The target is the UPF0122 protein NCTC13149_01053 from Peptoniphilus.

Target sequence: MEDKFFRINTLMDFYGSLLPQKQRRVMSMYYIYDCSLNEIANEFNISKQAVSDNMKRAENNLENYEKKLKLIDITKKRDKETLLKKEKLEKYFDEFEKNSREYDKVLYKKIKTLILE

Starting nanobody, numbered sequentially along the chain: QVKLEESGGGLVQAGGSLRLSCAASERSSSILNMAWFRQAPGAEREFVAVIMMKRGRTYYADSVKGRFTISRDNAKVTVYLQMNNLKREDTAVYFCAVGLRPGFVTNPARMDYWGQGTQVTVSS

Here is the predicted structure of the unmutated complex.
């Protein structure tokens, strides 16, 4: 089983906005900002058990959203393809710079920056 | 904008140790995590380790668990990677990265800023 903290952190990125606002605030403090249960309990003036119960409900909601929508899998595949494309472009830019004698360096740099950033 | 400076790379014999460090040039409460990635020649950039900056929770790639330790110094916004029992397969350019938003902390495409990298070479 992968680390739960980092899985739920990722689910919050995709689905956090679908949570009820109270659930989203508690979950953000814990999984995004890495706050302790005590800090959250103090912030909302509730017990640590109440925080934990709220979080369990939110975690279940997030997992159900991913079960139905599978955005993590889709995005992971797309991001991998994008990274590979960028790495290939960086190599081609390097080859061009090494093998080309004369070119408009100012325009070239603008184009390279636009494409790689 | 966050600028990252890596140091500590070099040549080491198999079984040896190295300690990498990465200092962020700008202090910001918006830095949520700092991570190390590595890239061997001809390979994809791969995740090594991440640390959440507030409480220090850590996560490691399976290939380095038990051998590498990531740690931090929040006063300086600096992260370290202690690499023990190094293997030839660990040879790569090691990159420091920062995340300002939640996301796939193990996915290089989701990191917001990168260092220039430091070479680690493990000889047999």

All structures and binding effects described here are computed predictions, not measurements.

The first step, P108A in the binder's CDR3, is predicted to be harmless. The proline only grazes target L83, and alanine makes no consistent contact, so there is little to lose. The starting design remains the incumbent, the best design so far.

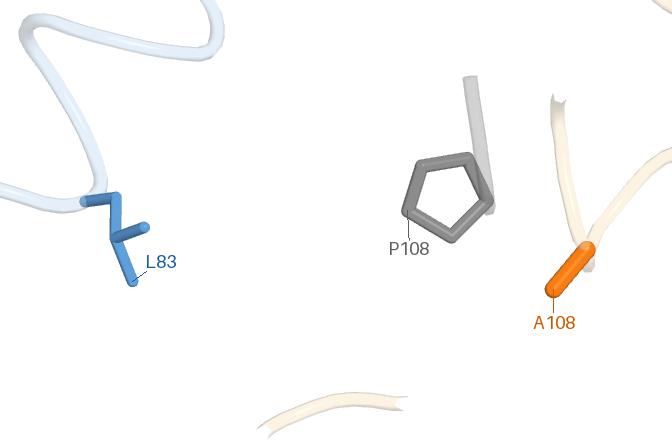
P108A beside target L83, with the old side chain in gray, the new one in orange and the target in blue. In every panel, a dashed line is a polar contact in that particular model; the text counts only contacts that most of the models share.

R110Y, also in CDR3, ranks level with the incumbent. The arginine brushes target D13, F14, T75 and D79, while tyrosine brushes only D13. Neither engages the target firmly in this pose, and the mutation is not kept.

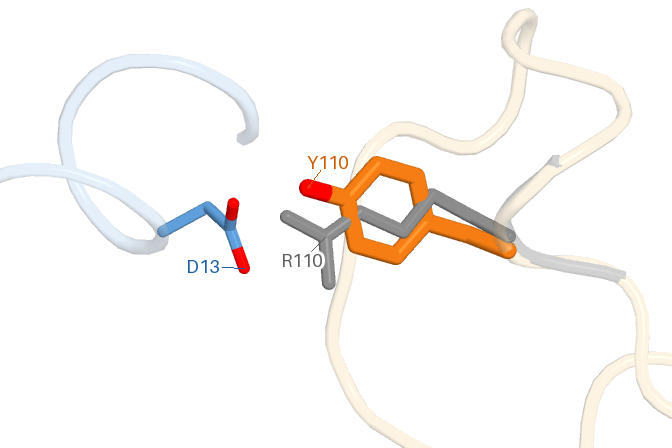
R110Y near target D13, with the old binder laid onto the new pose.

In CDR2, G56E is expected to leave affinity about the same. Glycine and glutamate both make only glancing contact with target D34, so the added charge apparently finds little to attract or repel. Glycine stays.

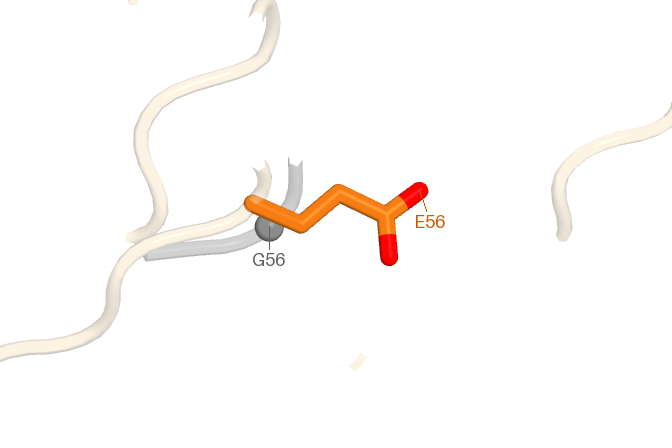
G56E, with the old binder laid onto the new pose and no target residue near enough to draw.

Pairing R57D in CDR2 with G103Q in CDR3 is predicted to be harmful. Binder R57 lies against target F5, Y30 and D34, hydrogen bonding to Y30 and forming a salt bridge with D34. The backbone of binder G103 hydrogen bonds to target N9 and T10. The variant cannot be placed reliably on the target and is dropped. An acid facing D34 is a plausible cause, but either mutation could be responsible.

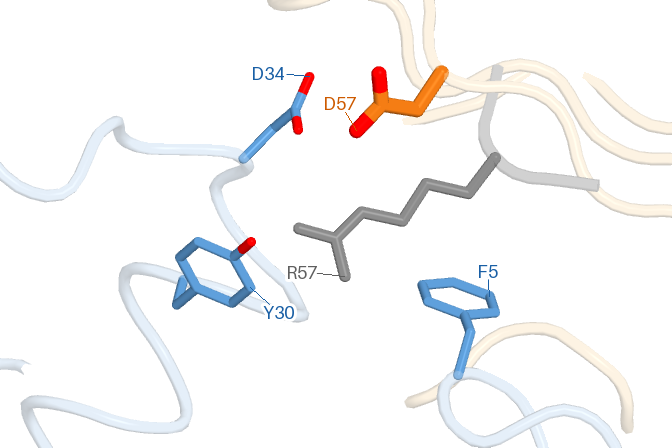
R57D with target F5, Y30 and D34.

K54H in CDR2 and V105G in CDR3 together rank higher. The lysine touches target D34 and C35 and forms a salt bridge with E39, whereas histidine rests against D34 and E39 and hydrogen bonds to the latter. Glycine gives up the valine's contact with target F6. The pose also shifts, and binder R55 gains a salt bridge with target D34 and a hydrogen bond to its backbone. The benefit may come from this reseating, though neither mutation can be credited alone. Both enter the new incumbent.

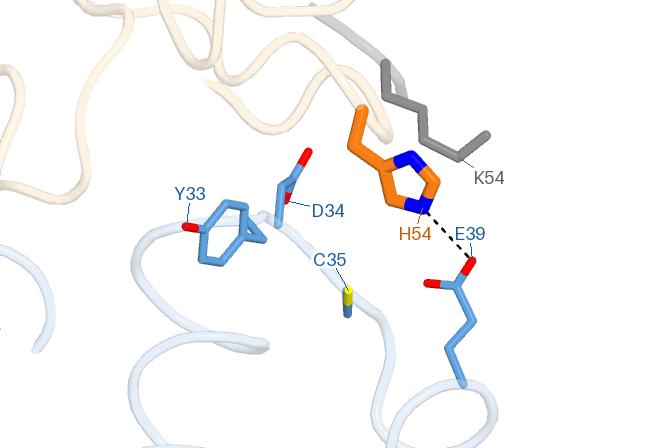
K54H with target Y33, D34, C35 and E39, the old binder laid onto the new pose.

On this background, R57E is expected to reduce affinity sharply. The arginine contacts target Y30 and D34, hydrogen bonding to Y30's side chain and backbone and pairing with D34's charge. With glutamate, no dependable pose emerges. This mutation isolates the position and suggests that an acid is poorly tolerated opposite D34, as R57D implied. Arginine is retained.

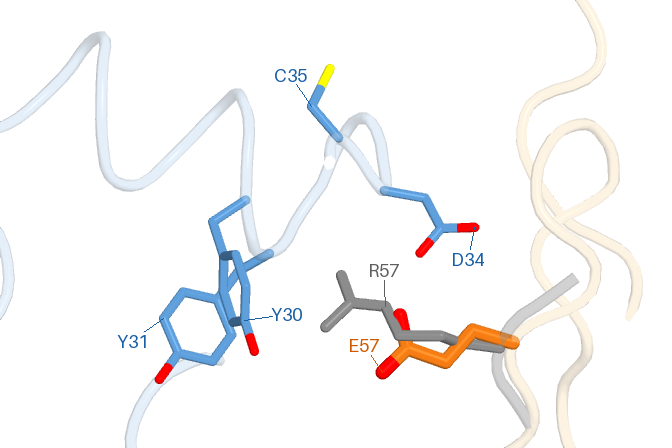
R57E with target Y30, Y31, D34 and C35, the variant laid onto the earlier design's pose.

The next step combines R55Y in CDR2 with N107K in CDR3, and it ranks lower. Binder R55 stretches along the target loop of D34, C35 and S36. Tyrosine keeps backbone hydrogen bonding and contact with D34 and S36, but loses C35 and the salt bridge to D34. Lysine at 107 loses the asparagine's faint contact with target D13. Nearby hydrogen bonds rearrange too, including a switch by binder R57 from the backbone of target Y30 to that of C35. The larger loss appears to be at 55, but the effects are not separated. Neither mutation is kept.

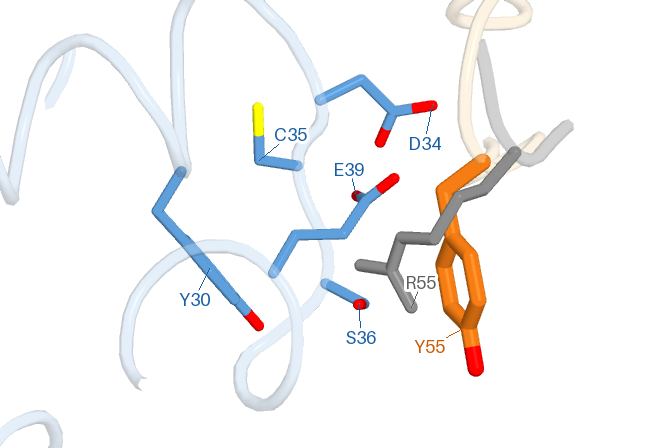
R55Y with target Y30, D34, C35, S36 and E39.

F104V in CDR3 is predicted to be harmless. The phenylalanine sits against target F5, F6 and N9, while valine keeps F5 and hydrogen bonds to N9 through its backbone. The ring seems dispensable in this setting, but replacing it brings no gain, so the incumbent stands.

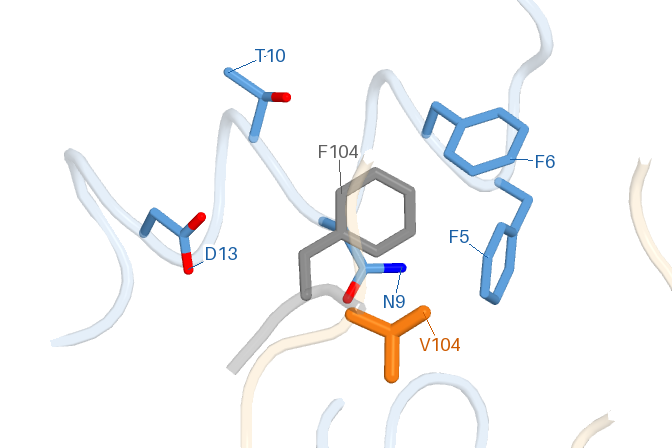
F104V with target F5, F6, N9, T10 and D13.

R55G ranks far lower and is discarded. Glycine preserves a backbone hydrogen bond to target D34 but loses the salt bridge and the packing along D34, C35 and S36. Binder M52 also leaves target I32. The main chain alone appears insufficient here, and the arginine's reach and charge probably both help.

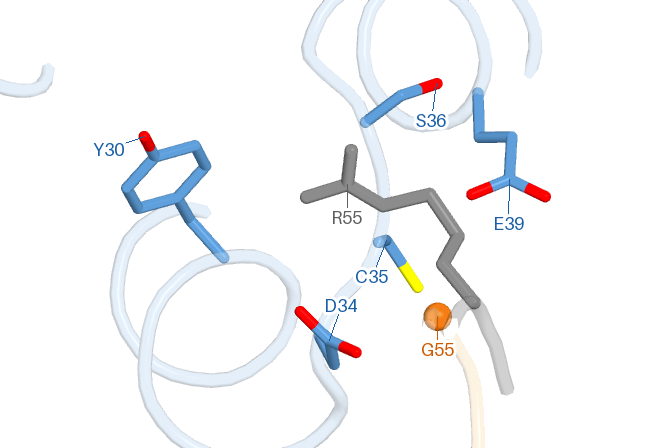
R55G with target Y30, D34, C35, S36 and E39.

Together, R55K and G56D in CDR2 are predicted to be very harmful. In the incumbent, both positions hydrogen bond through their backbones to target D34, but the variant has no trustworthy pose. Lysine keeps the charge without arginine's broad hydrogen-bonding group, and aspartate adds an acid near D34. Either could matter, although glutamate at 56 was tolerated in the starting design. The pair is set aside.

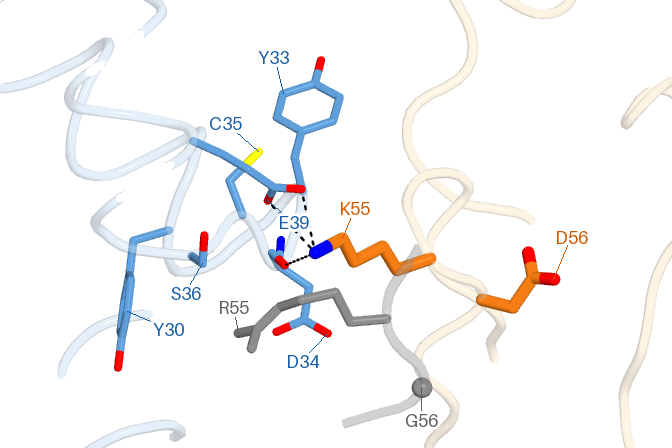
R55K and G56D with target Y30, Y33, D34, C35, S36 and E39.

With F104P, affinity is expected to stay roughly unchanged. Proline keeps contact with target N9 and gives up F5 and F6. As with valine, the phenylalanine's packing seems to count for little at this stage. The incumbent keeps F104.

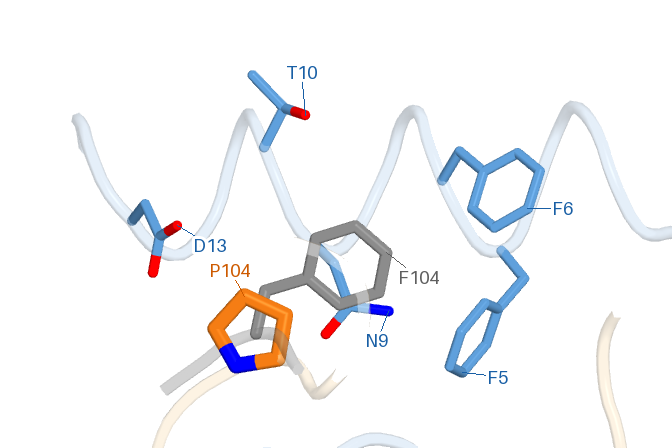
F104P with target F5, F6, N9, T10 and D13.

L32F in CDR1 ranks lower and is not adopted. Leucine and phenylalanine both lean on target Y33. Elsewhere, binder M52 trades target I32 for F5, binder F104 loses target N9, and binder G103 gains a backbone hydrogen bond with target I32. The larger ring may nudge the neighbouring loops, but the contacts do not clearly explain the decline.

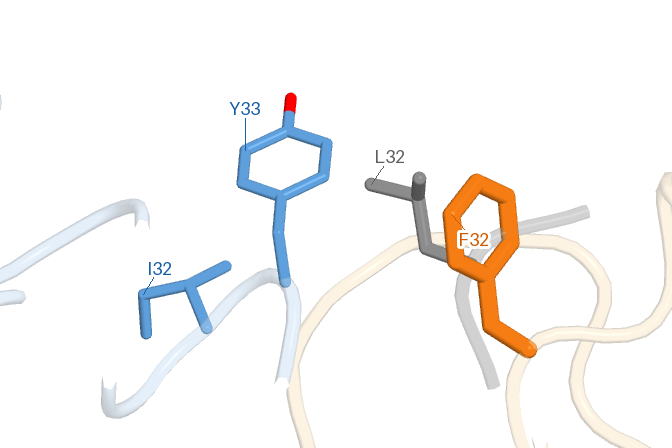
L32F with target I32 and Y33.

The CDR2 mutation Y59K is expected to reduce affinity. Tyrosine covers target E2, F5 and F6, while lysine reaches only the phenylalanines and forms no salt bridge with the nearby acids. Binder V50 and M52 pick up target F6 and F5 respectively, and M52 loses I32. A flat ring probably suits this aromatic patch better than a flexible, charged chain. Tyrosine remains.

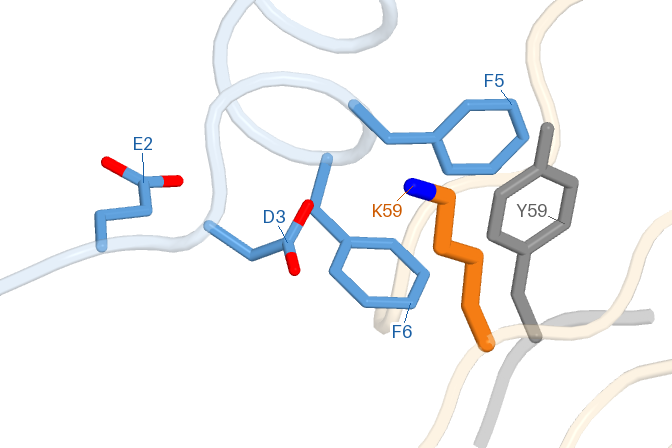
Y59K with target E2, D3, F5 and F6.

N107Y in CDR3 is predicted to be helpful. Where asparagine only skims target D13, tyrosine settles against F5 and F6, and binder F104 gains contact with target M12, S28 and I32. This wider packing apparently outweighs the losses: binder M52 leaves target I32, binder T106 leaves target F6, and the salt bridge that binder R110 makes with target D13 in the incumbent breaks. The variant becomes the new incumbent.

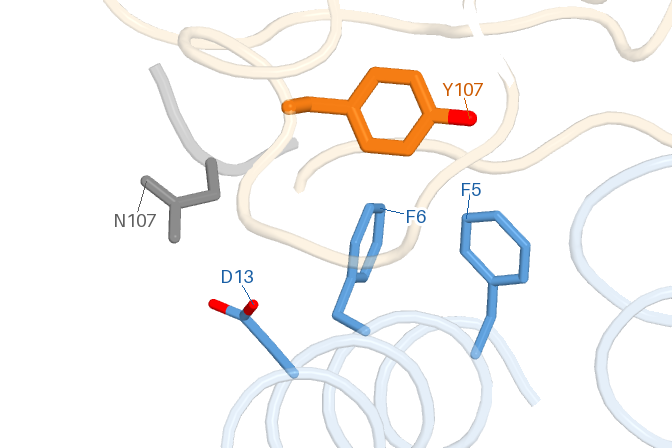
N107Y with target F5, F6 and D13.

Next door, T106F ranks higher and is carried forward. The threonine now has no lasting target contact, whereas phenylalanine nestles against target F5 and F6. Binder Y107 gains a hydrogen bond to target D13, the backbone of binder G105 bonds to target N9, and binder P102 meets target I32. The new ring likely takes over the aromatic patch and frees the tyrosine for a polar role.

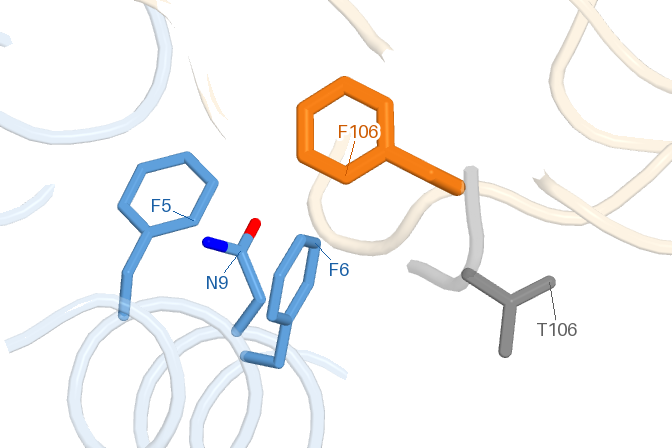
T106F with target F5, F6 and N9.

Combining L32G in CDR1 with R57Q in CDR2 is expected to reduce affinity greatly. Glycine abandons target Y33. Glutamine still touches target D34, but loses the salt bridge and the bonds to Y30. Binder Y59 and P102 also lose target F6 and Y33 respectively, while binder F106 gains target N9. The result fits a need for arginine at 57, though losing the leucine may contribute. Both mutations are rejected.

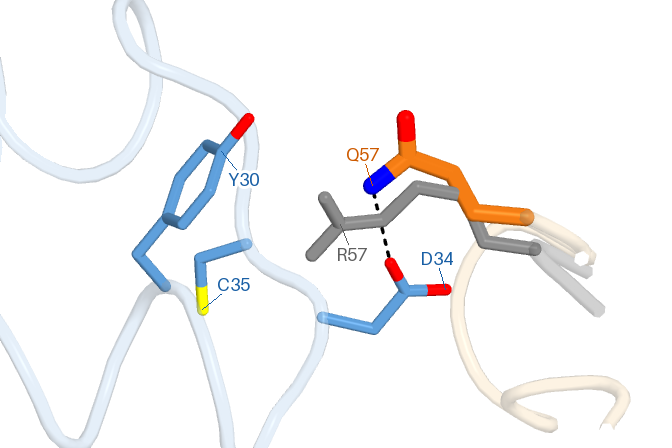
R57Q with target Y30, D34 and C35.

The best design overall carries K54H, V105G, T106F and N107Y. It ranks far higher than the start, and its interface is predicted with confidence.

Final sequence: QVKLEESGGGLVQAGGSLRLSCAASERSSSILNMAWFRQAPGAEREFVAVIMMHRGRTYYADSVKGRFTISRDNAKVTVYLQMNNLKREDTAVYFCAVGLRPGFGFYPARMDYWGQGTQVTVSS

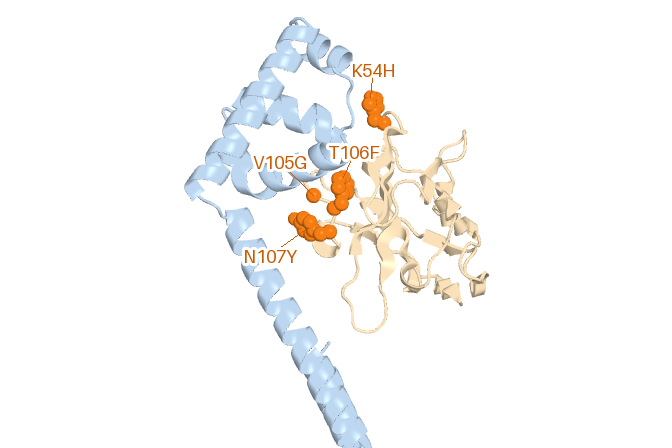
The final complex, with the target in pale blue, the binder in pale orange and side chains that differ from the start as orange spheres.

The predictions favor a binder that holds the target's acidic D34 loop with CDR2. Arginines at binder positions 55 and 57 have the strongest support, with R55 lying along target D34 to S36 and R57 engaging Y30 and D34. Binder H54 adds a hydrogen bond to target E39, though it was only tested alongside G105.

Target F5 and F6 favor aromatic partners, supplied by binder Y59 and F106, with framework F47 also touching F6. Tyrosine is favored at 107, where it ends up bonding to target D13, and leucine is preferred at 32, against target Y33. Binder F104 finishes in broad contact with target N9, M12, D13, M27, S28, Y31 and I32, so its earlier tolerance of substitution may no longer hold.

The changes to avoid, by these predictions, are an acid at binder position 57, loss of the side chain at 55, lysine at 59 and phenylalanine at 32.